# Antibody Fv design against human NXNL2

The target was human nucleoredoxin-like protein 2 (NXNL2), a member of the thioredoxin family. The site consisted mostly of loops and neighbouring helices, where nonpolar patches lay among arginines and lysines.

Target sequence: MVDILGERHLVTCKGATVEAEAALQNKVVALYFAAARCAPSRDFTPLLCDFYTALVAEARRPAPFEVVFVSADGSSQEMLDFMRELHGAWLALPFHDPYRHELRKRYNVTAIPKLVIVKQNGEVITNKGRKQIRERGLACFQDWVEAADIFQNFSV

Starting Fv: VH: QVQLVQSGAEVKKPGSSVKVSCKASGGTFSSYAIHWVRQAPGQGLEWMGEIIPIFGTADYNQRFKGRVTITADESTSTAYMELSSLRSEDTAVYYCARDSEESDYAFDIWGQGTLVTVSS VL: DIVMTQTPLSLSVTPGQPASISCRSSQSLLYSDGETYLHWYLQKPGQSPQLLIYEVSNRFSGVPDRFSGSGSGTDFTLKISRVEAEDVGVYYCMQSTEWPYTFGQGTKLEIK

Folding the sequences together gives this model.
Amino acid sequence: MVDILGERHLVTCKGATVEAEAALQNKVVALYFAAARCAPSRDFTPLLCDFYTALVAEARRPAPFEVVFVSADGSSQEMLDFMRELHGAWLALPFHDPYRHELRKRYNVTAIPKLVIVKQNGEVITNKGRKQIRERGLACFQDWVEAADIFQNFSV
Amino acid sequence: QVQLVQSGAEVKKPGSSVKVSCKASGGTFSSYAIHWVRQAPGQGLEWMGEIIPIFGTADYNQRFKGRVTITADESTSTAYMELSSLRSEDTAVYYCARDSEESDYAFDIWGQGTLVTVSS
Amino acid sequence: DIVMTQTPLSLSVTPGQPASISCRSSQSLLYSDGETYLHWYLQKPGQSPQLLIYEVSNRFSGVPDRFSGSGSGTDFTLKISRVEAEDVGVYYCMQSTEWPYTFGQGTKLEIK
């Protein structure tokens, strides 16, 4: 993720800071544009959480997959409450990082929730990640990892 | 179902400004982009810019640089387009329109249009 | 800016006959996600535009199956298999692959 997140820091739902490059290196990355006050975001987030948990947290060999939440929430507290309530154990851009708006423009996000699946160089694999998860469940990840040209042994 | 209702026709003098409103009803307002498109009499369609209300930032066609301001008010589900330094060639029907994830950057809902006439 | 060029600019068609409208872009409309954001609208006399076809070939809800879209890259076509009186109006192609979004000049369809 050097091309789009560079030397930036990401945060966990507990407020811990991690280096973006270290956390995202050699993974399929999903950019998740959402907000707590958006009902469709609240409806989709648990489904994304189940998807992530199955691939990363509960798998014997965790998949090379990470989610970066790009919040459109109105306050830092609203963002953190949303993450604690409904999100999986993934990462987010800090609320005060203005780069949240640059990512929206870069990936032409015109509605939320939006799940954009990207390669390490920031190139889009699909901007229809939400639809693919709803229709195909875990099977869609195989297509993403193949397109990302990341070959790893993992179990789902 | 979502409907977009615009403010009424306006007659303006050159050099003045106009602010057109676009009120959404029957659905989610804040999470979808509202676009502004104009059509001069007997002419085609020209995209002016967009805003996604929940993000609070607007993006503009460079052609209107410095003259157009697009804003949104989530509490009233209303988007606004203000065009300043009006000229006679700004006489047009101004539409607001919305896209959705289903239509993927196509405008699936349009307002009724607002005629703005600029005459000396 | 991506220039969208429609041909013809005007059509006169006998009811029941087919019609074909061409739209050409000054550069490829294929986006990095593998999708092509080329859309078709109809503006009936005195009305706002309405969506017909999105992403080259997908009919919008409620659009009759006599309308079809095709094409790729820079060349796109809207076809009406059997023109009806209610199809009168101006047809626009639009690209939303990159900013600014741009429209073709329009093709006026009339019944003869």
């Amino acid at each position: 993720m050097v091309d789009i997140l560079g030397e930036r820091h990401l945060v966990t739902c507990k407020g811990a800071t991690v280096e973006a490059e270290a956390a995202l290196q050699n993974k399929v990355v999903a950019l998740y544009f959402a907000a707590a006050r958006c009902a469709p975001s609240r409806d989709f987030t648990p489904l994304l959480c189940d998807f992530y948990t199955a691939l990363v947290a509960e798998a014997r060999r965790p998949a090379p997959f990470e989610v970066v939440f790009v919040s459109a929430d109105g306050s830092s507290q609203e963002m953190l409450d949303f993450m604690r309530e409904l999100h999986g154990a993934w990462l987010a851009l800090p609320f005060h990082d203005p780069y949240r708006h640059e990512l929206r423009k870069r990936y032409n996000v015109t509605a939320i929730p939006k799940l954009v699946i990207v390669k390490q160089n920031g190139e889009v694999i699909t901007n229809k990640g939400r639809k693919q998860i709803r229709e195909r469940g875990l099977a869609c990840f195989q297509d993403w990892v193949e397109a990302a040209d990341i070959f790893q042994n993992f179990s789902v | 179902q979502v409907q977009l209702v615009q403010s009424g026709a306006e007659v303006k003098k050159p050099g003045s400004s106009v602010k057109v409103s676009c009120k959404a009803s029957g659905g989610t307002f804040s999470s979808y982009a509202i676009h502004w498109v104009r059509q001069a009499p007997g002419q085609g369609l020209e995209w002016m810019g967009e805003i996604i209300p929940i993000f609070g930032t607007a993006d503009y066609n460079q052609r209107f640089k410095g003259r157009v301001t697009i804003t949104a008010d989530e509490s009233t589900s209303t988007a606004y387009m203000e065009l300043s330094s009006l000229r006679s060639e700004d006489t047009a029907v101004y539409y607001c329109a919305r896209d959705s994830e289903e239509s993927d950057y196509a405008f699936d809902i349009w307002g009724q249009g607002t005629l703005v006439t600029v005459s000396s | 800016d991506i220039v969208m060029t429609q041909t013809p600019l005007s059509l006169s068609v006998t009811p029941g006959q087919p019609a074909s409208i061409s739209c050409r872009s000054s550069q490829s409309l294929l986006y990095s996600d593998g999708e092509t954001y080329l859309h078709w609208y109809l503006q009936k006399p005195g009305q706002s535009p309405q969506l017909l076809i999105y992403e080259v070939s997908n009919r919008f809800s409620g659009v009759p199956d006599r309308f079809s879209g095709s094409g790729s890259g820079t060349d796109f076509t809207l076809k009406i298999s059997r023109v009806e009186a209610e199809d009168v109006g101006v047809y626009y192609c639009m690209q939303s692959t990159e900013w600014p979004y741009t429209f073709g000049q329009g093709t006026k369809l009339e019944i003869k």

All structures and binding outcomes were computed predictions, not measurements. Binder residues carry H: (heavy) or L: (light) and are numbered sequentially along each chain; target residues have no prefix. Each variant was compared with the parent sequence, the best design up to that point.

## 1. H:E102->Y and H:S103->Y

Placing two tyrosines in CDR-H3 was predicted to be very harmful, and they were dropped. Neither original residue had a steady target contact, and the variant could not be placed reliably on NXNL2, so the contacts offered no explanation.

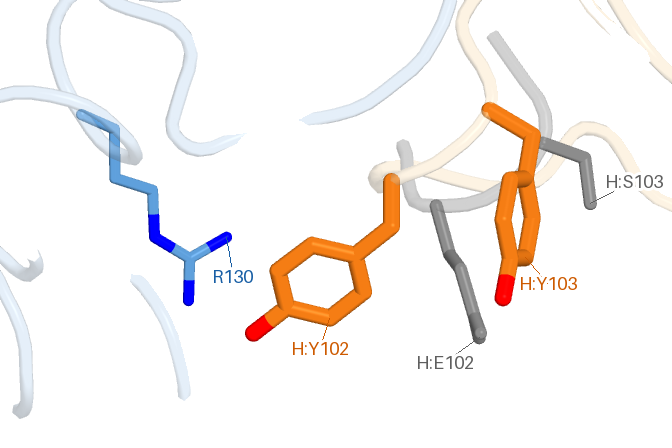
H:E102->Y and H:S103->Y near R130, with old side chains gray, new ones orange and target residues blue. Throughout, dashed lines are the polar contacts of just the one model drawn; some don't hold up in repeat predictions, and the text doesn't count them.

## 2. H:E101->G and H:Y105->W

This CDR-H3 pair was predicted to be very helpful, and the variant became the parent sequence. H:W105 kept the tyrosine's hydrogen bond to the N108 backbone and its packing against N108 and T110, while trading hydrogen bonds to K114 and N127 for packing against N127. H:G101 gave up the R130 salt bridge, which H:E102 took over. The broader indole may have covered this loop better, though neither mutation was tested alone.

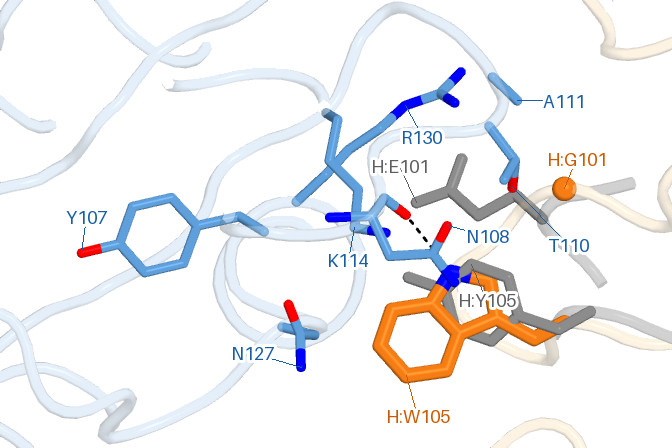
H:Y105->W and H:E101->G with target N108, T110, N127 and R130.

## 3. L:D33->L and L:E35->V

Making these CDR-L1 acids hydrophobic was very harmful in the prediction, so the parent sequence stood. L:D33 had touched V124 and T126 and hydrogen-bonded to N127, whereas leucine lay against I125. L:V35 still reached K128 but could not form the glutamate's salt bridge. Heavy-chain bridges to R104 and R130 also disappeared, suggesting a wider disturbance.

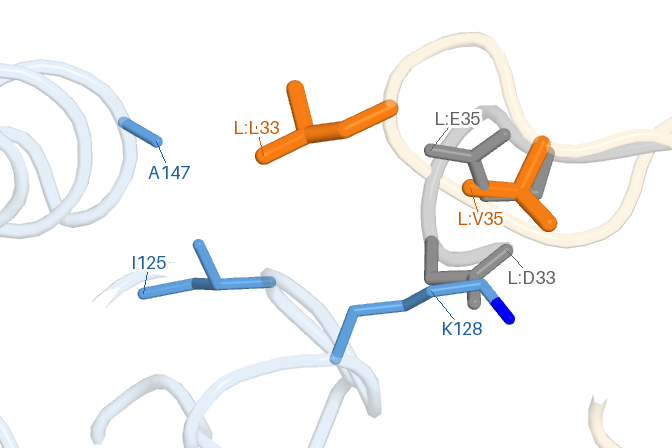
L:D33->L and L:E35->V near target I125 and K128, with the old binder overlaid on the new pose.

## 4. H:G27->Y, H:T57->E and L:E98->Q

Together these mutations were predicted to be helpful, and all were carried forward. In CDR-H2, H:T57 had hydrogen-bonded to R104; the longer, charged glutamate formed a salt bridge with it and a hydrogen bond to H101. The CDR-H1 and CDR-L3 positions made no steady contact before or after. An acid facing this basic helix was a plausible but unproven source of the gain.

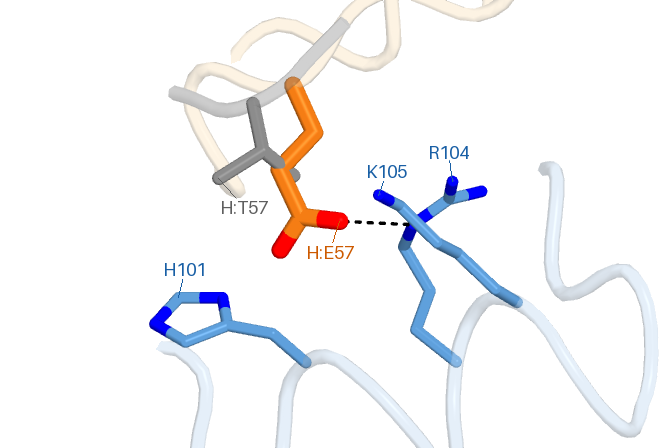
H:T57->E beside target H101, R104 and K105.

## 5. H:S31->T, H:G101->E and H:S103->G

This set was predicted to be harmless but no improvement, and was set aside. In CDR-H1, H:T31 kept the backbone hydrogen bond with I112 and added packing against C38 and I112. The CDR-H3 mutations lost hydrogen bonds to R130, N127 and K128, so gains and losses may have cancelled.

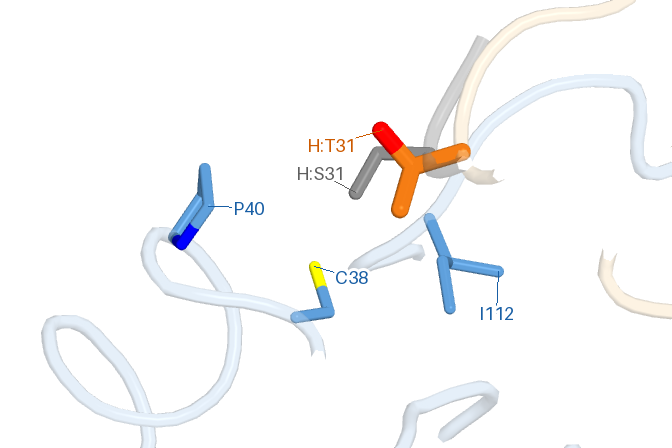
H:S31->T beside target C38, P40 and I112.

## 6. H:G101->E, H:E102->S and H:S103->G

Rewriting this CDR-H3 stretch was predicted to be slightly harmful, and it was not kept. H:E102's salt bridges to R130 and R134 vanished, and the new H:E101 only grazed A111 and R130. H:S102 and H:G103 instead bonded to K114 through their backbones. An acid at H:101 apparently could not stand in for one at H:102.

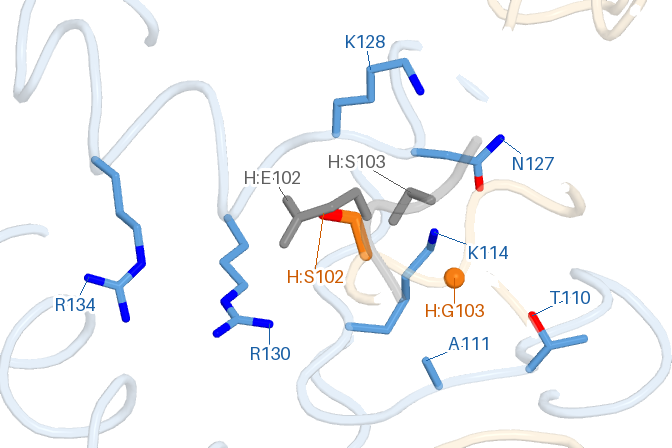
H:S103->G and H:E102->S with target K114, N127, R130 and R134.

## 7. H:G101->E, H:S103->G and L:S32->K

The prediction for this combination was neutral, leaving the parent sequence unchanged. Where serine had only brushed E123 and V124, L:K32 packed against V124 and hydrogen-bonded to the R106 backbone. CDR-H3 again lost its hydrogen bonds to R130, N127 and K128, perhaps offsetting that gain.

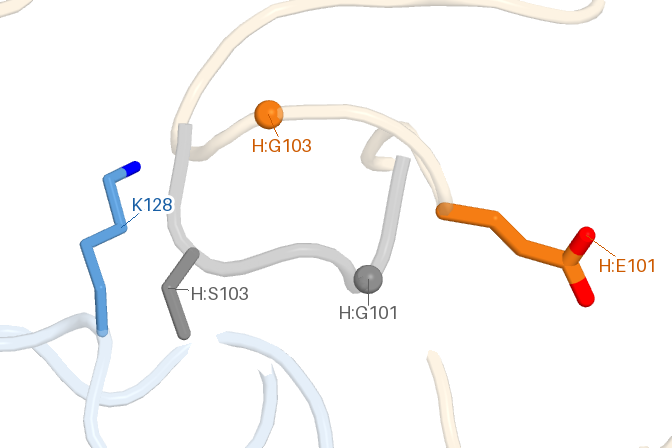
H:S103->G and H:G101->E near target K128, with the old binder overlaid on the new pose.

## 8. H:I52->L, H:I54->V and H:F55->W

These CDR-H2 mutations were predicted to be harmless, without displacing the parent sequence. H:L52 added V109 to its T110 contact, while H:V54 lost A35 but made a backbone hydrogen bond to R37. H:W55 kept A72 and R104, left I112, and spread across F33, S71, R100 and H101, hydrogen-bonding to the histidine. The wider footprint brought no clear predicted benefit, and an R104 salt bridge passed from H:E57 to H:E50.

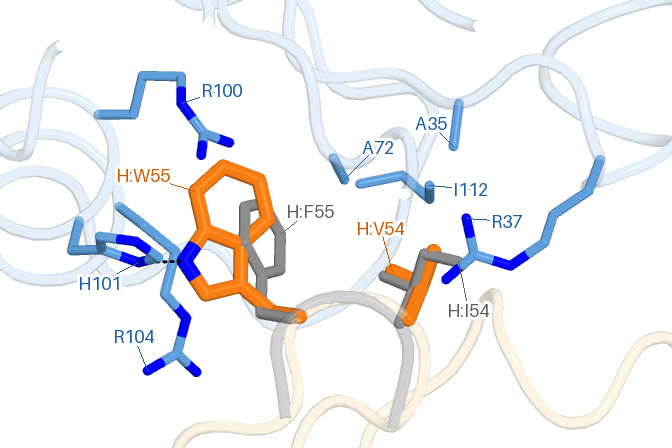
H:F55->W and H:I54->V with target R37, A72, H101 and R104.

## 9. H:W105->S and L:D33->F

This pair was predicted to be very harmful and was discarded. H:S105 hydrogen-bonded to T110 but lost the indole's packing and its bond to the N108 backbone. L:F33 left V124 and N127 for K119, I125 and A147. Either loss could have driven the decline.

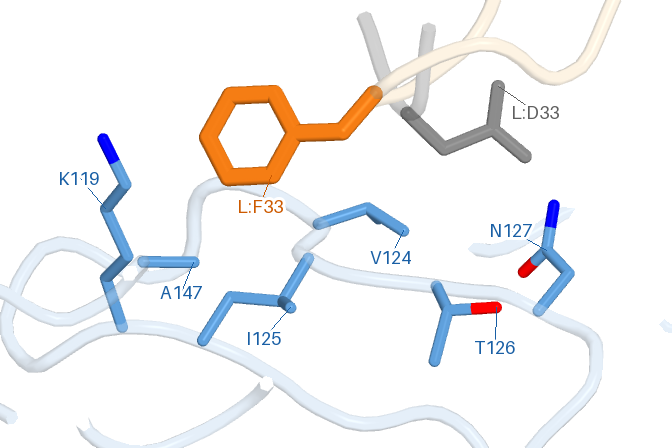
L:D33->F among target K119, V124, I125, N127 and A147.

## 10. H:I52->L, H:I54->V, H:F55->W and H:S103->G

Predicted to be slightly helpful, these mutations entered the parent sequence. CDR-H2 repeated its contacts from variant 8, with H:L52 also reaching A111. H:G103 exchanged the serine's hydrogen bonds to N127 and K128 for glancing contacts. Only this glycine separated the two variants, but it had accompanied no gain in variants 5 to 7, so any benefit seemed small and dependent on context.

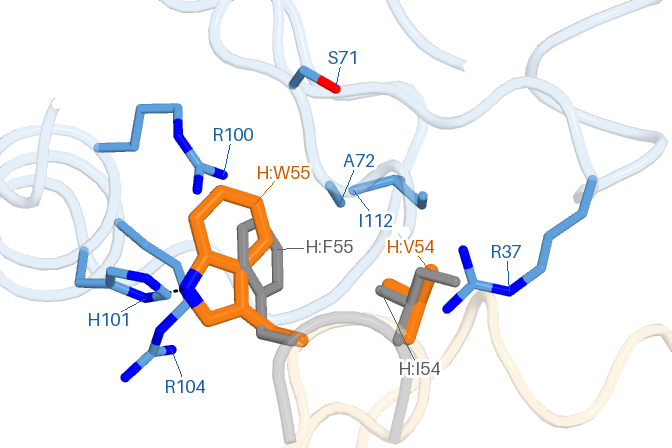
H:F55->W and H:I54->V with target R37, S71, R100, H101 and I112.

## 11. H:T28->M, H:D59->W and L:Y101->T

These changes came out as harmless in the prediction and were not adopted. In CDR-H1, H:M28 touched C38 and P40 as threonine had. In CDR-H2, H:W59 replaced an R104 salt bridge with packing against R104, K105 and N108, while L:T101 in CDR-L3 lost the tyrosine's hydrogen bond to N108. Added packing may have balanced the lost polar contacts.

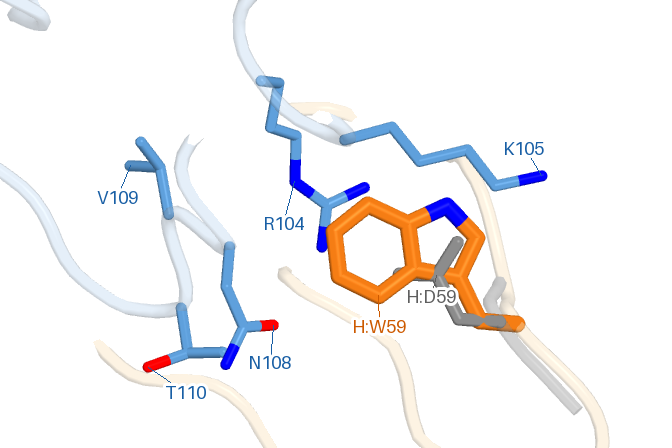
H:D59->W beside target R104, K105 and N108.

## 12. H:T28->D, H:G101->E and L:Q98->H

Little change was predicted for this trio, and the parent sequence stayed. H:D28 kept P40 but lost C38, H:E101 lost the glycine's faint contacts with A111 and R130, and L:98 still made no steady contact. New salt bridges from H:D104 to K114 and K128 may have offset L:W99 losing N108.

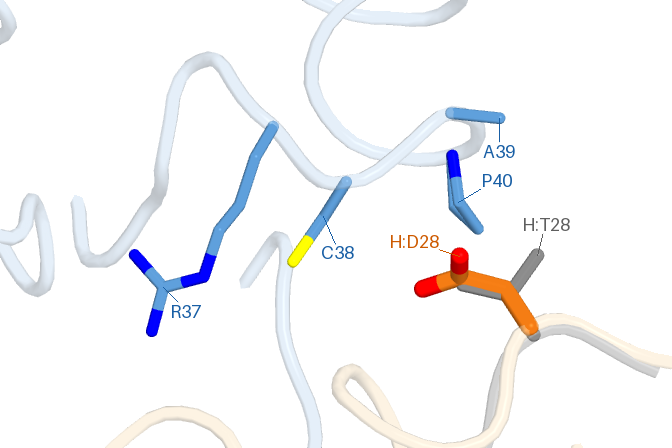
H:T28->D near target R37, C38 and P40.

## 13. H:V54->D and H:W105->S

A very harmful effect was predicted for these mutations, and neither was kept. H:D54 gained a salt bridge to R37 but lost C38 and set a charge against nonpolar A72 and I112. H:S105 again replaced the indole's contacts with a T110 hydrogen bond. Its recurrence from variant 9 implicated the serine, without clearing the aspartate.

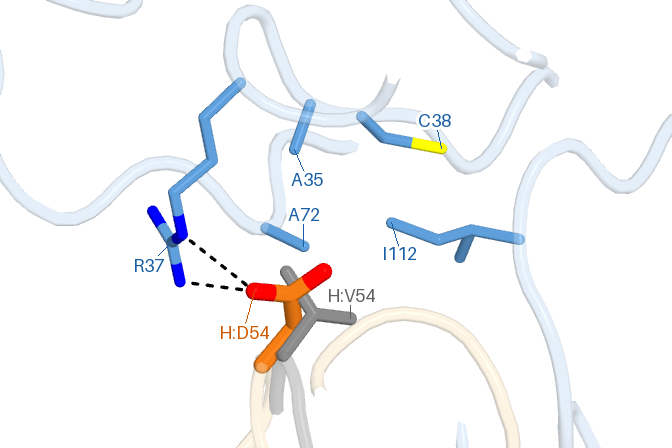
H:V54->D among target R37, C38, A72 and I112.

## 14. H:T28->D and H:G101->E

This pair was predicted to be harmless and was not carried forward. As in variant 12, H:D28 retained only P40, H:E101 found no steady partner, and H:D104 bridged to K114 and K128. The matching outcomes suggested that L:Q98->H had mattered little.

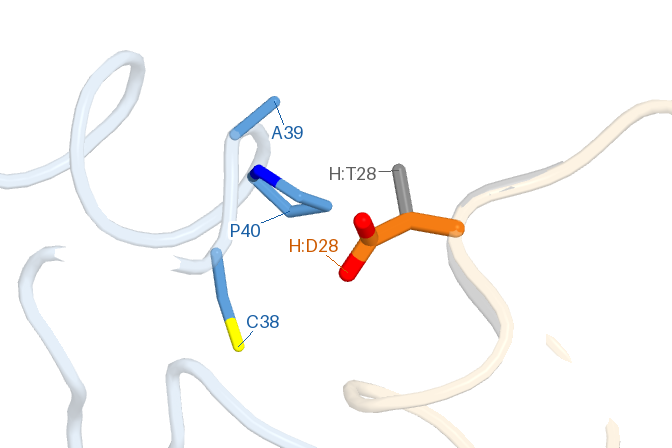
H:T28->D near target C38, A39 and P40.

## The resulting design and what the predictions favored

Variant 10 was the best overall and was predicted to bind far better than the start. It carried H:G27->Y, H:I52->L, H:I54->V, H:F55->W, H:T57->E, H:E101->G, H:S103->G, H:Y105->W and L:E98->Q.

Final Fv: VH: QVQLVQSGAEVKKPGSSVKVSCKASGYTFSSYAIHWVRQAPGQGLEWMGEILPVWGEADYNQRFKGRVTITADESTSTAYMELSSLRSEDTAVYYCARDSGEGDWAFDIWGQGTLVTVSS VL: DIVMTQTPLSLSVTPGQPASISCRSSQSLLYSDGETYLHWYLQKPGQSPQLLIYEVSNRFSGVPDRFSGSGSGTDFTLKISRVEAEDVGVYYCMQSTQWPYTFGQGTKLEIK

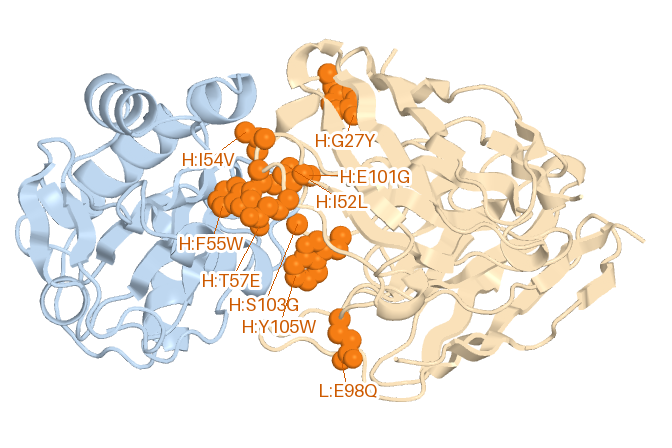
The final complex, with the target pale blue, the binder pale orange and side chains differing from the start as orange spheres.

The predictions favored a large aromatic at H:105 against N108, T110 and N127, and hydrophobic side chains at H:52, H:54 and H:55 over the surface around T110, I112 and A72. H:S31 and H:A33 supplied backbone hydrogen bonds to I112 and T110. Around this core, acids met basic or polar partners: H:E50 and H:D59 at R104, H:E57 at H101, H:E74 at R37, H:E102 at R134, L:E55 at K128 and L:D33 at N127. H:28, H:59 and H:101 tolerated quite different side chains.

The predictions disfavored serine at H:105, hydrophobic replacements for L:D33, loss of the H:102 acid and possibly a charge at H:54. Because every variant combined mutations, these preferences for single positions remained inferences.